Minibinder variants against ribosomal-protein-alanine acetyltransferase

The target is ribosomal-protein-alanine acetyltransferase from Bacillales.

Target sequence: MIENIDTERLRLQKMEKADAKSLLTIWSDPDVTKYMNITQFTQEEQALEMIELLEQLAKQHKAIRFSIFEKASNHIIGSCGFNMLDYDNALTEIGYDLGKEYWGKGYATEAITALIDYAFKHLKMETIAAEVDAANINSIKVLKKLNFIYQEKHNTEDTLQLYTLTKS

Starting binder: MGELSPAEQERILGLVPPGVIPEEILEELKRRLREGHAEEVHRVLEEQLKRAARRHGRRFGVPYNPDANPALVLVSAAFRVV

In silico complex, binder last:
Amino acid sequence: MIENIDTERLRLQKMEKADAKSLLTIWSDPDVTKYMNITQFTQEEQALEMIELLEQLAKQHKAIRFSIFEKASNHIIGSCGFNMLDYDNALTEIGYDLGKEYWGKGYATEAITALIDYAFKHLKMETIAAEVDAANINSIKVLKKLNFIYQEKHNTEDTLQLYTLTKS
Amino acid sequence: MGELSPAEQERILGLVPPGVIPEEILEELKRRLREGHAEEVHRVLEEQLKRAARRHGRRFGVPYNPDANPALVLVSAAFRVV
């Protein structure tokens, strides 16, 4: 299982317990958690427990999450990864979050592009899924720019949209 | 999920995102765990996470493996595209 992915400005490094304090700052911000379906974290212990769960899933090859480092500052600016690795169906789901001060800088596009490349070329995935709140217009624009296709759902009680990208 | 200790069950219950398990059920599971009913709580928690996992797979239009680790639904729900 890969432990890091480098881009022009970012280092995506396998999430570790040492990252908990920095991640808590991001995961406790209501502007960030508004679109992440989590109870707002208030204690470092909550971040540590989530990281422990993610580490267990990575050992089982079922999921993996990276802390996003900005290379210039060596600060953690968010997280991203594969929420699910289904090798039998060649399917994965991606997700990401960024601290509010790092929005609008192209970092999401850069990180997701690196994950797409890795999923298709190294994990041999055929389909990448992304779930997004319908109100999150900026993230929907990122997915569309990266050629994700909206998968229409006829469900009037569902605020979530599903986008997919298939290997060409 | 395999066999979970009461401490592991408490940890997972604290991490369940909104909407993955109905809140009334989630609070009852927390109460039952405090009362020492860990075996029952484990069974119900696993069932609820598997239901959420099956719902998640139907949304993607591909078969979701019902024997997959149900904790994946926690990660999927928590870490959507932001």

All structures and binding effects described here come from computational prediction, and none has been measured.

1. The first candidate puts P63L into the starting binder, our initial working design. The binder's Pro63 sits in a loop and only grazes target Asn89. With P63L, the predicted association seems to hold. Leucine finds no lasting partner, and binder Val62 loses contact with target Leu91. The side chain here probably contributes little, and proline stays.

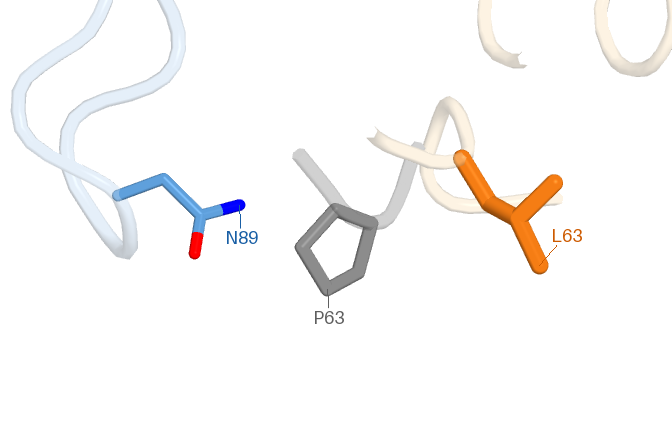
P63L beside target Asn89, with the old side chain in gray, the new one in orange and target residues in blue. Each close-up shows one of several predicted models, with close polar atoms joined by dashes; a bond that most other predictions lack is treated as absent in the text.

2. V75F changes a valine in the binder's fourth helix that rests against target Leu54 and Asn83. Following V75F, the target is predicted to be bound far worse than by the working design. The complex can no longer be modelled reliably, so there are no new contacts to inspect. A reasonable guess is that the ring needs more room than this site offers. Valine stays.

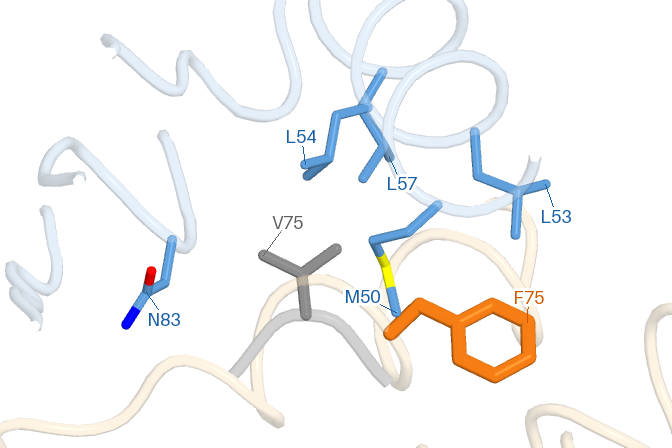
V75F with target Met50, Leu53, Leu54, Leu57 and Asn83.

3. A77N, in the same helix, replaces an alanine that brushes target Asn37. Predicted affinity, with the working design as reference, is maintained. The new asparagine makes the same faint contact, its amide apparently finding no useful hydrogen bond. The edit is not kept.

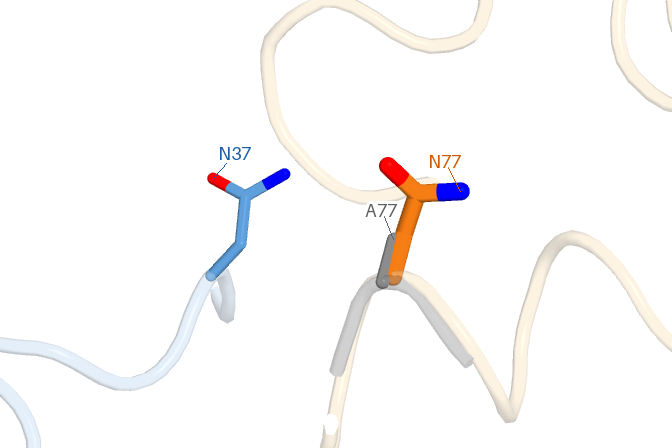
A77N beside target Asn37.

4. This candidate combines R59F and V75Y. Binder Arg59, in the third helix, forms a salt bridge with target Glu131, while Val75 lies against target Leu54 and Asn83. Given both edits, the binder is expected to bind far worse, and no dependable pose emerges. Crowding by another aromatic ring at position 75 would fit candidate 2, but removing the salt bridge may also matter. Both edits are dropped.

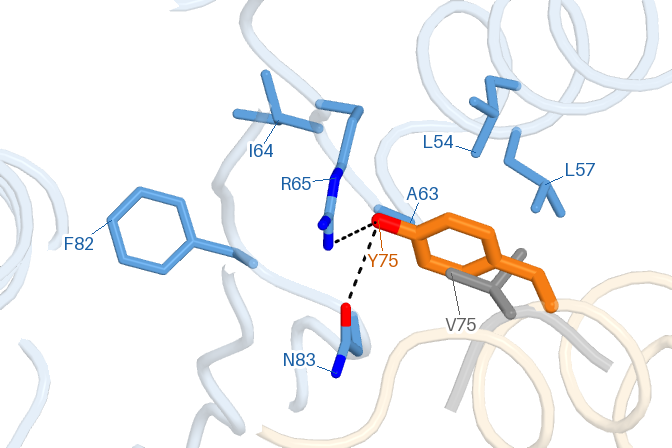
V75Y with target residues including Leu54, Leu57, Arg65 and Asn83.

5. F79Q alters the binder's C-terminal loop, where Phe79 nestles among target Trp27, Met36, Met50, Leu54 and Arg65 and makes a backbone hydrogen bond to target Asn83. With F79Q, the prediction is that the binder may well bind far less avidly. Its placement becomes uncertain, presumably because a polar, flexible glutamine cannot replace a broad ring in this largely hydrophobic pocket. Phenylalanine stays.

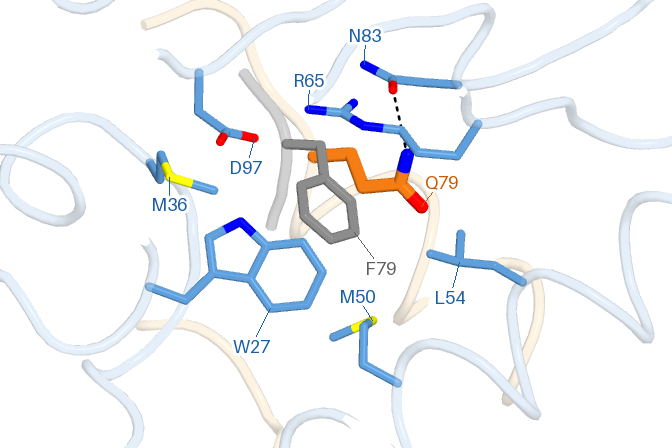
F79Q with target residues including Trp27, Met36, Met50, Leu54 and Arg65.

6. V82A trims the binder's last residue, which touches target Met36 and Asp97 and hydrogen-bonds through its backbone to target Tyr96, Asn136 and Ser139. By prediction, the binder with V82A should bind more avidly than the working design. Alanine keeps all of this except the Ser139 bond, and binder Arg59 now also presses against target Glu131. A methyl group seems sufficient where the backbone does much of the work, though the contacts do not clearly explain the gain. V82A is carried forward.

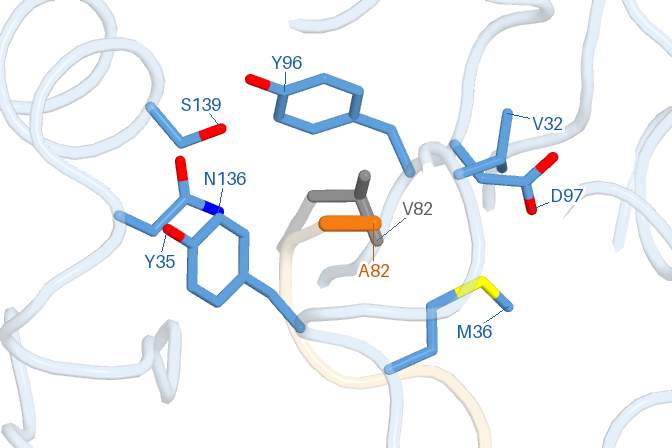
V82A with target residues including Met36, Tyr96, Asp97, Asn136 and Ser139.

7. R58M replaces a third-helix arginine that has no persistent contact with the target. With R58M, the modelled association seems unchanged. Methionine just reaches target His154. Binder Arg59 adds a salt bridge to target Glu157 but loses its packing against Glu131, and binder Leu74 meets target Leu53. These shifts bring no evident net benefit, so arginine stays.

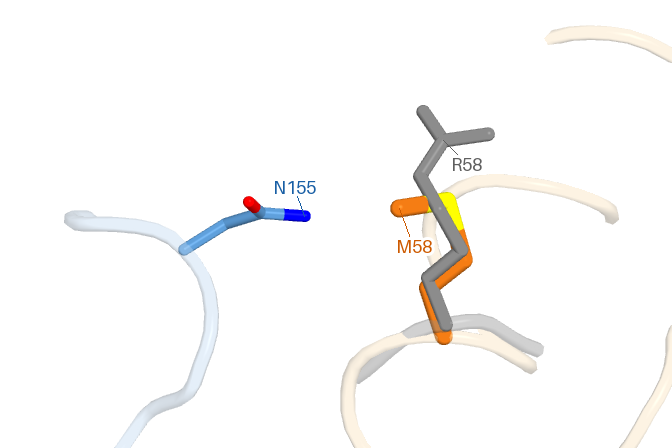
R58M near target Asn155.

8. R80D reverses a charge in the binder's terminal loop. Arg80 lies along target Asn37, Glu131 and Leu160, forming a salt bridge with the glutamate. Following R80D, the target is expected to be bound worse than by the working design. No trustworthy pose results. Aspartate is probably too short to cover the same surface, and it would bring negative charge near target Glu131. The edit is dropped.

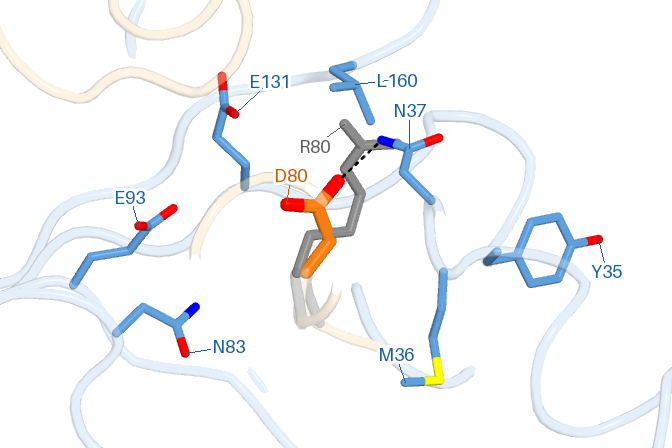
R80D with target residues including Asn37, Glu93, Glu131 and Leu160.

9. F60L changes a third-helix phenylalanine that contacts target Met84, Glu93, Ala129 and Leu162. If the binder is given F60L, it is predicted to bind better. Leucine only skims target Leu91, Ala129 and Leu162. Elsewhere, binder His56 takes over from Ser76 in hydrogen-bonding to target Glu93, and binder Ala71 settles against target Leu53 and Leu57, while some other packing is lost. The benefit may therefore come from the surrounding interface resettling. F60L joins the working design.

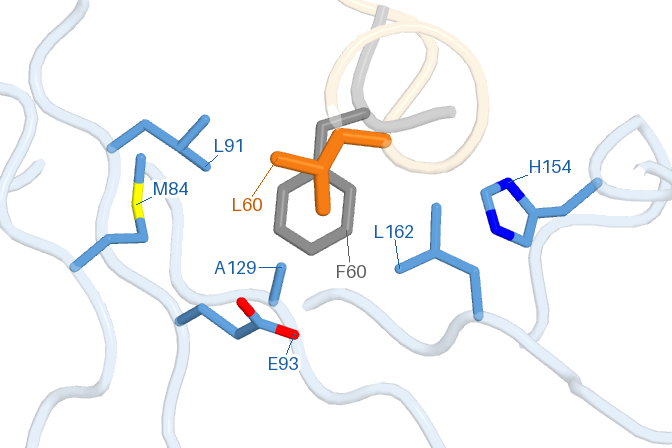
F60L with target Met84, Leu91, Glu93, Ala129, His154 and Leu162.

10. L72Q puts a polar side chain in the fourth helix, where binder Leu72 touches target Leu57 and Met84. Computed affinity increases greatly relative to the working design. Glutamine keeps both contacts and adds a hydrogen bond to the backbone of target Asn83. Binder Leu60, Asn69 and Leu74 also gain packing against target Met84, Leu57 and Leu53, respectively, though a few contacts fade elsewhere. Glutamine's methylenes likely stand in for leucine while its amide fixes the helix in place. The edit is kept.

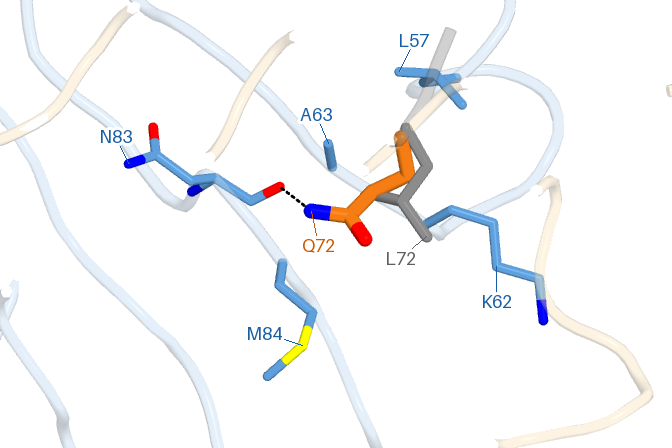
L72Q with target Leu57, Lys62, Ala63, Asn83 and Met84.

11. G57Y adds a large side chain at a third-helix glycine with no stable target contact. With G57Y, modelling suggests the binder may well bind more avidly. Tyrosine lies against target Met84 and hydrogen-bonds to Asp86. In the following binder loop, Asn65 also bonds to target Asp86, and the Pro63 backbone bonds to target Asn89. A ring tipped with a hydroxyl seems well suited to a methionine beside an acidic residue. G57Y is carried forward.

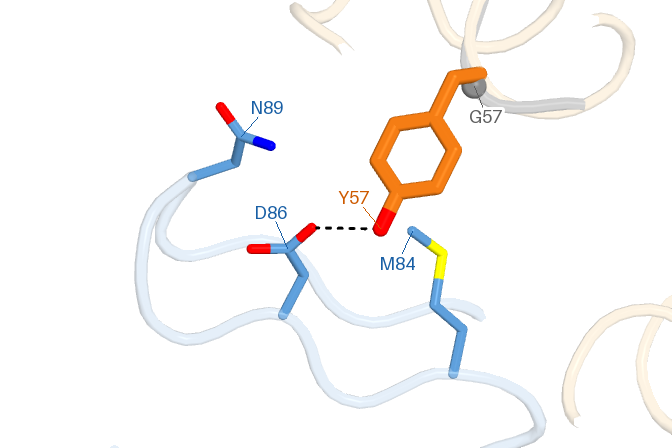
G57Y with target Met84, Asp86 and Asn89.

12. R58E reverses the charge of binder Arg58, which still has no regular partner on the target. The binder with R58E should, by prediction, bind about as avidly as the working design. Glutamate finds no partner either, and binder Leu60 loses contact with target Leu91. Together with R58M, this suggests a position peripheral to binding. Arginine stays.

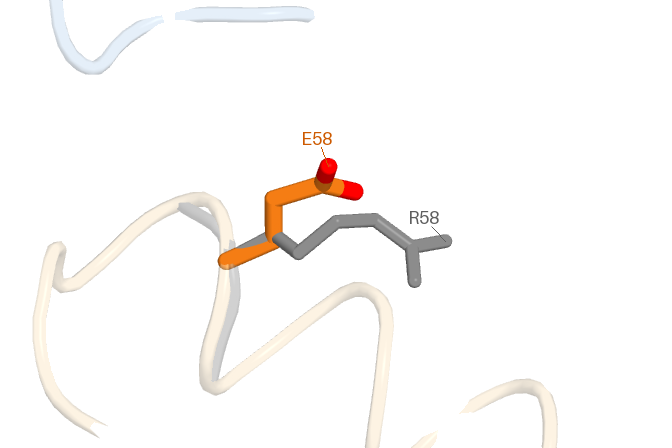
R58E, with no target residue close enough to draw.

13. R80M removes the charge from binder Arg80, which in the current working design touches target Asn37 and Leu160 without the earlier salt bridge. With R80M, the computed association seems to hold. Methionine preserves both contacts. Read alongside R80D, this suggests that a long side chain can serve here without being positive. The working design is unchanged.

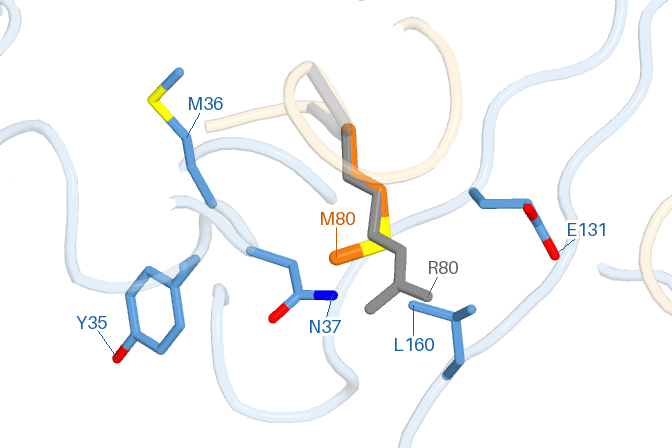
R80M with target Tyr35, Met36, Asn37, Glu131 and Leu160.

14. A82V restores the terminal valine. Binder Ala82 touches target Met36 and Asp97, with backbone hydrogen bonds to target Tyr96 and Asn136. Following A82V, the target is predicted to be bound about as well as by the working design. Valine gives up those interactions and only lightly meets target Tyr96 and Ser139, so the contacts do not explain the tie. Alanine's earlier advantage apparently depends on the rest of the sequence. Alanine stays.

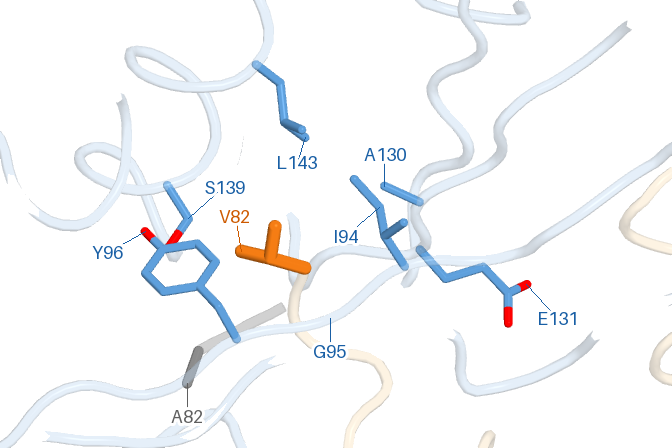
A82V, with the old binder laid onto the new pose, near target residues including Tyr96, Glu131 and Ser139.

15. A77Y enlarges binder Ala77, still in glancing contact with target Asn37. Predicted affinity is maintained relative to the working design. Tyrosine also barely reaches that residue. As with A77N, the position seems to accept a larger side chain without making use of it, and the edit is not kept.

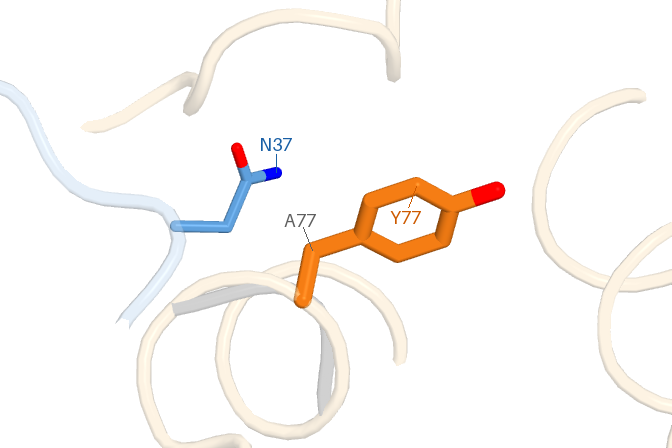
A77Y beside target Asn37.

16. A71L and L74I come together in the fourth helix. Binder Ala71 now only brushes target Leu53 and Leu57, while binder Leu74 rests on Leu53. Given this pair, the binder is expected to bind better. Both new side chains sit against target Leu53, and binder Ala78 gains a backbone-to-backbone hydrogen bond with target Asn37. Fuller hydrophobic coverage of Leu53 is a plausible cause, although neither edit can be credited alone. Both are carried forward.

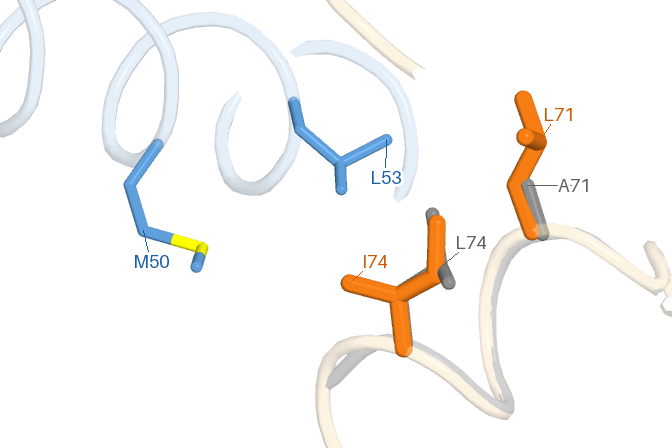
A71L and L74I with target Met50 and Leu53.

17. This candidate pairs V75P with V81A. Binder Val75 contacts target Leu54 and Asn83. Binder Val81, in the terminal loop, contacts target Tyr96 and Val132 and makes backbone hydrogen bonds to Glu131 and Asn136. With both edits, the modelled binder may well bind just as before. Proline meets target Leu54 and Leu57, while alanine keeps the Tyr96 contact and Glu131 bond and adds a backbone bond to target Ser139. Binder Gln72 switches its hydrogen bond from the backbone of target Asn83 to that of Lys62. Gains and losses may balance, and neither edit is kept.

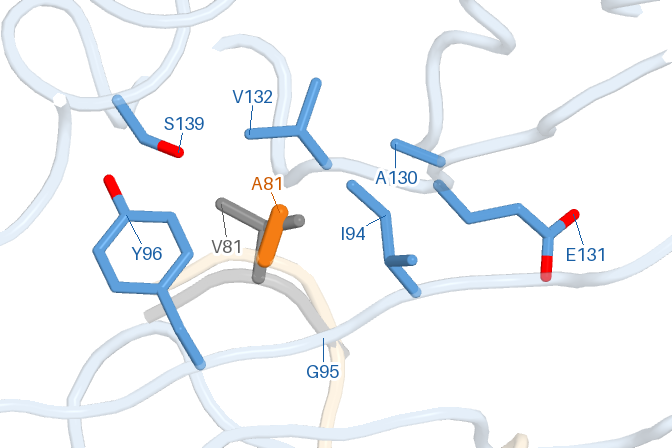
V81A with target residues including Tyr96, Glu131, Val132 and Ser139.

18. L60F and V75A change binder Leu60, which touches target Met84, and binder Val75, which touches target Leu54 and Asn83. The binder with both should, as computed, bind about as avidly as the working design. Phenylalanine spreads across target Met84, Leu91, Glu93, Ala129, Glu131 and Leu162, whereas alanine hardly reaches its neighbors. The edits might offset each other, or each might matter little here. The working design stands.

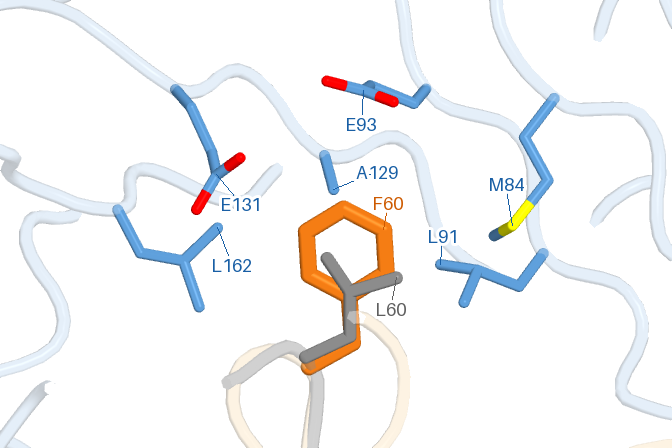
L60F with target Met84, Leu91, Glu93, Ala129, Glu131 and Leu162.

The best design overall is candidate 16, which carries G57Y, F60L, A71L, L72Q, L74I and V82A. It is predicted to bind far better than the starting binder, and its interface is modelled with confidence.

Final sequence: MGELSPAEQERILGLVPPGVIPEEILEELKRRLREGHAEEVHRVLEEQLKRAARRHYRRLGVPYNPDANPLQVIVSAAFRVA

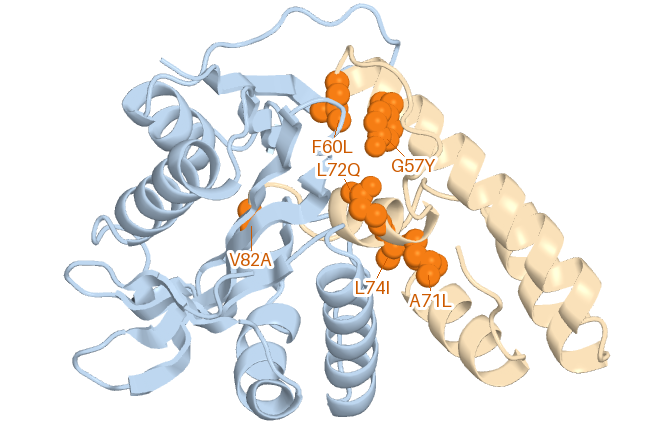
The whole final complex, with the target in pale blue, the binder in pale orange and side chains that differ from the start as orange spheres.

Against this target, the predictions favor hydrophobic packing supported by well-placed hydrogen bonds. On the binder, that means phenylalanine at 79 for the pocket around target Trp27 and Met50, glutamine at 72 to reach the target backbone, and tyrosine at 57 to span target Met84 and Asp86. They also favor the aliphatic pair at 71 and 74 over target Leu53, a compact residue at 75 and a long one at 80. Binder residues 81 and 82 supply backbone hydrogen bonds to target Glu131 and Tyr96. Leucine at 60 and alanine at 82 are reasonable choices whose advantage may depend on context, while the substitutions tried at 58, 63 and 77 make little predicted difference. The predictions argue against an aromatic ring at 75, glutamine in place of the ring at 79, and aspartate at 80.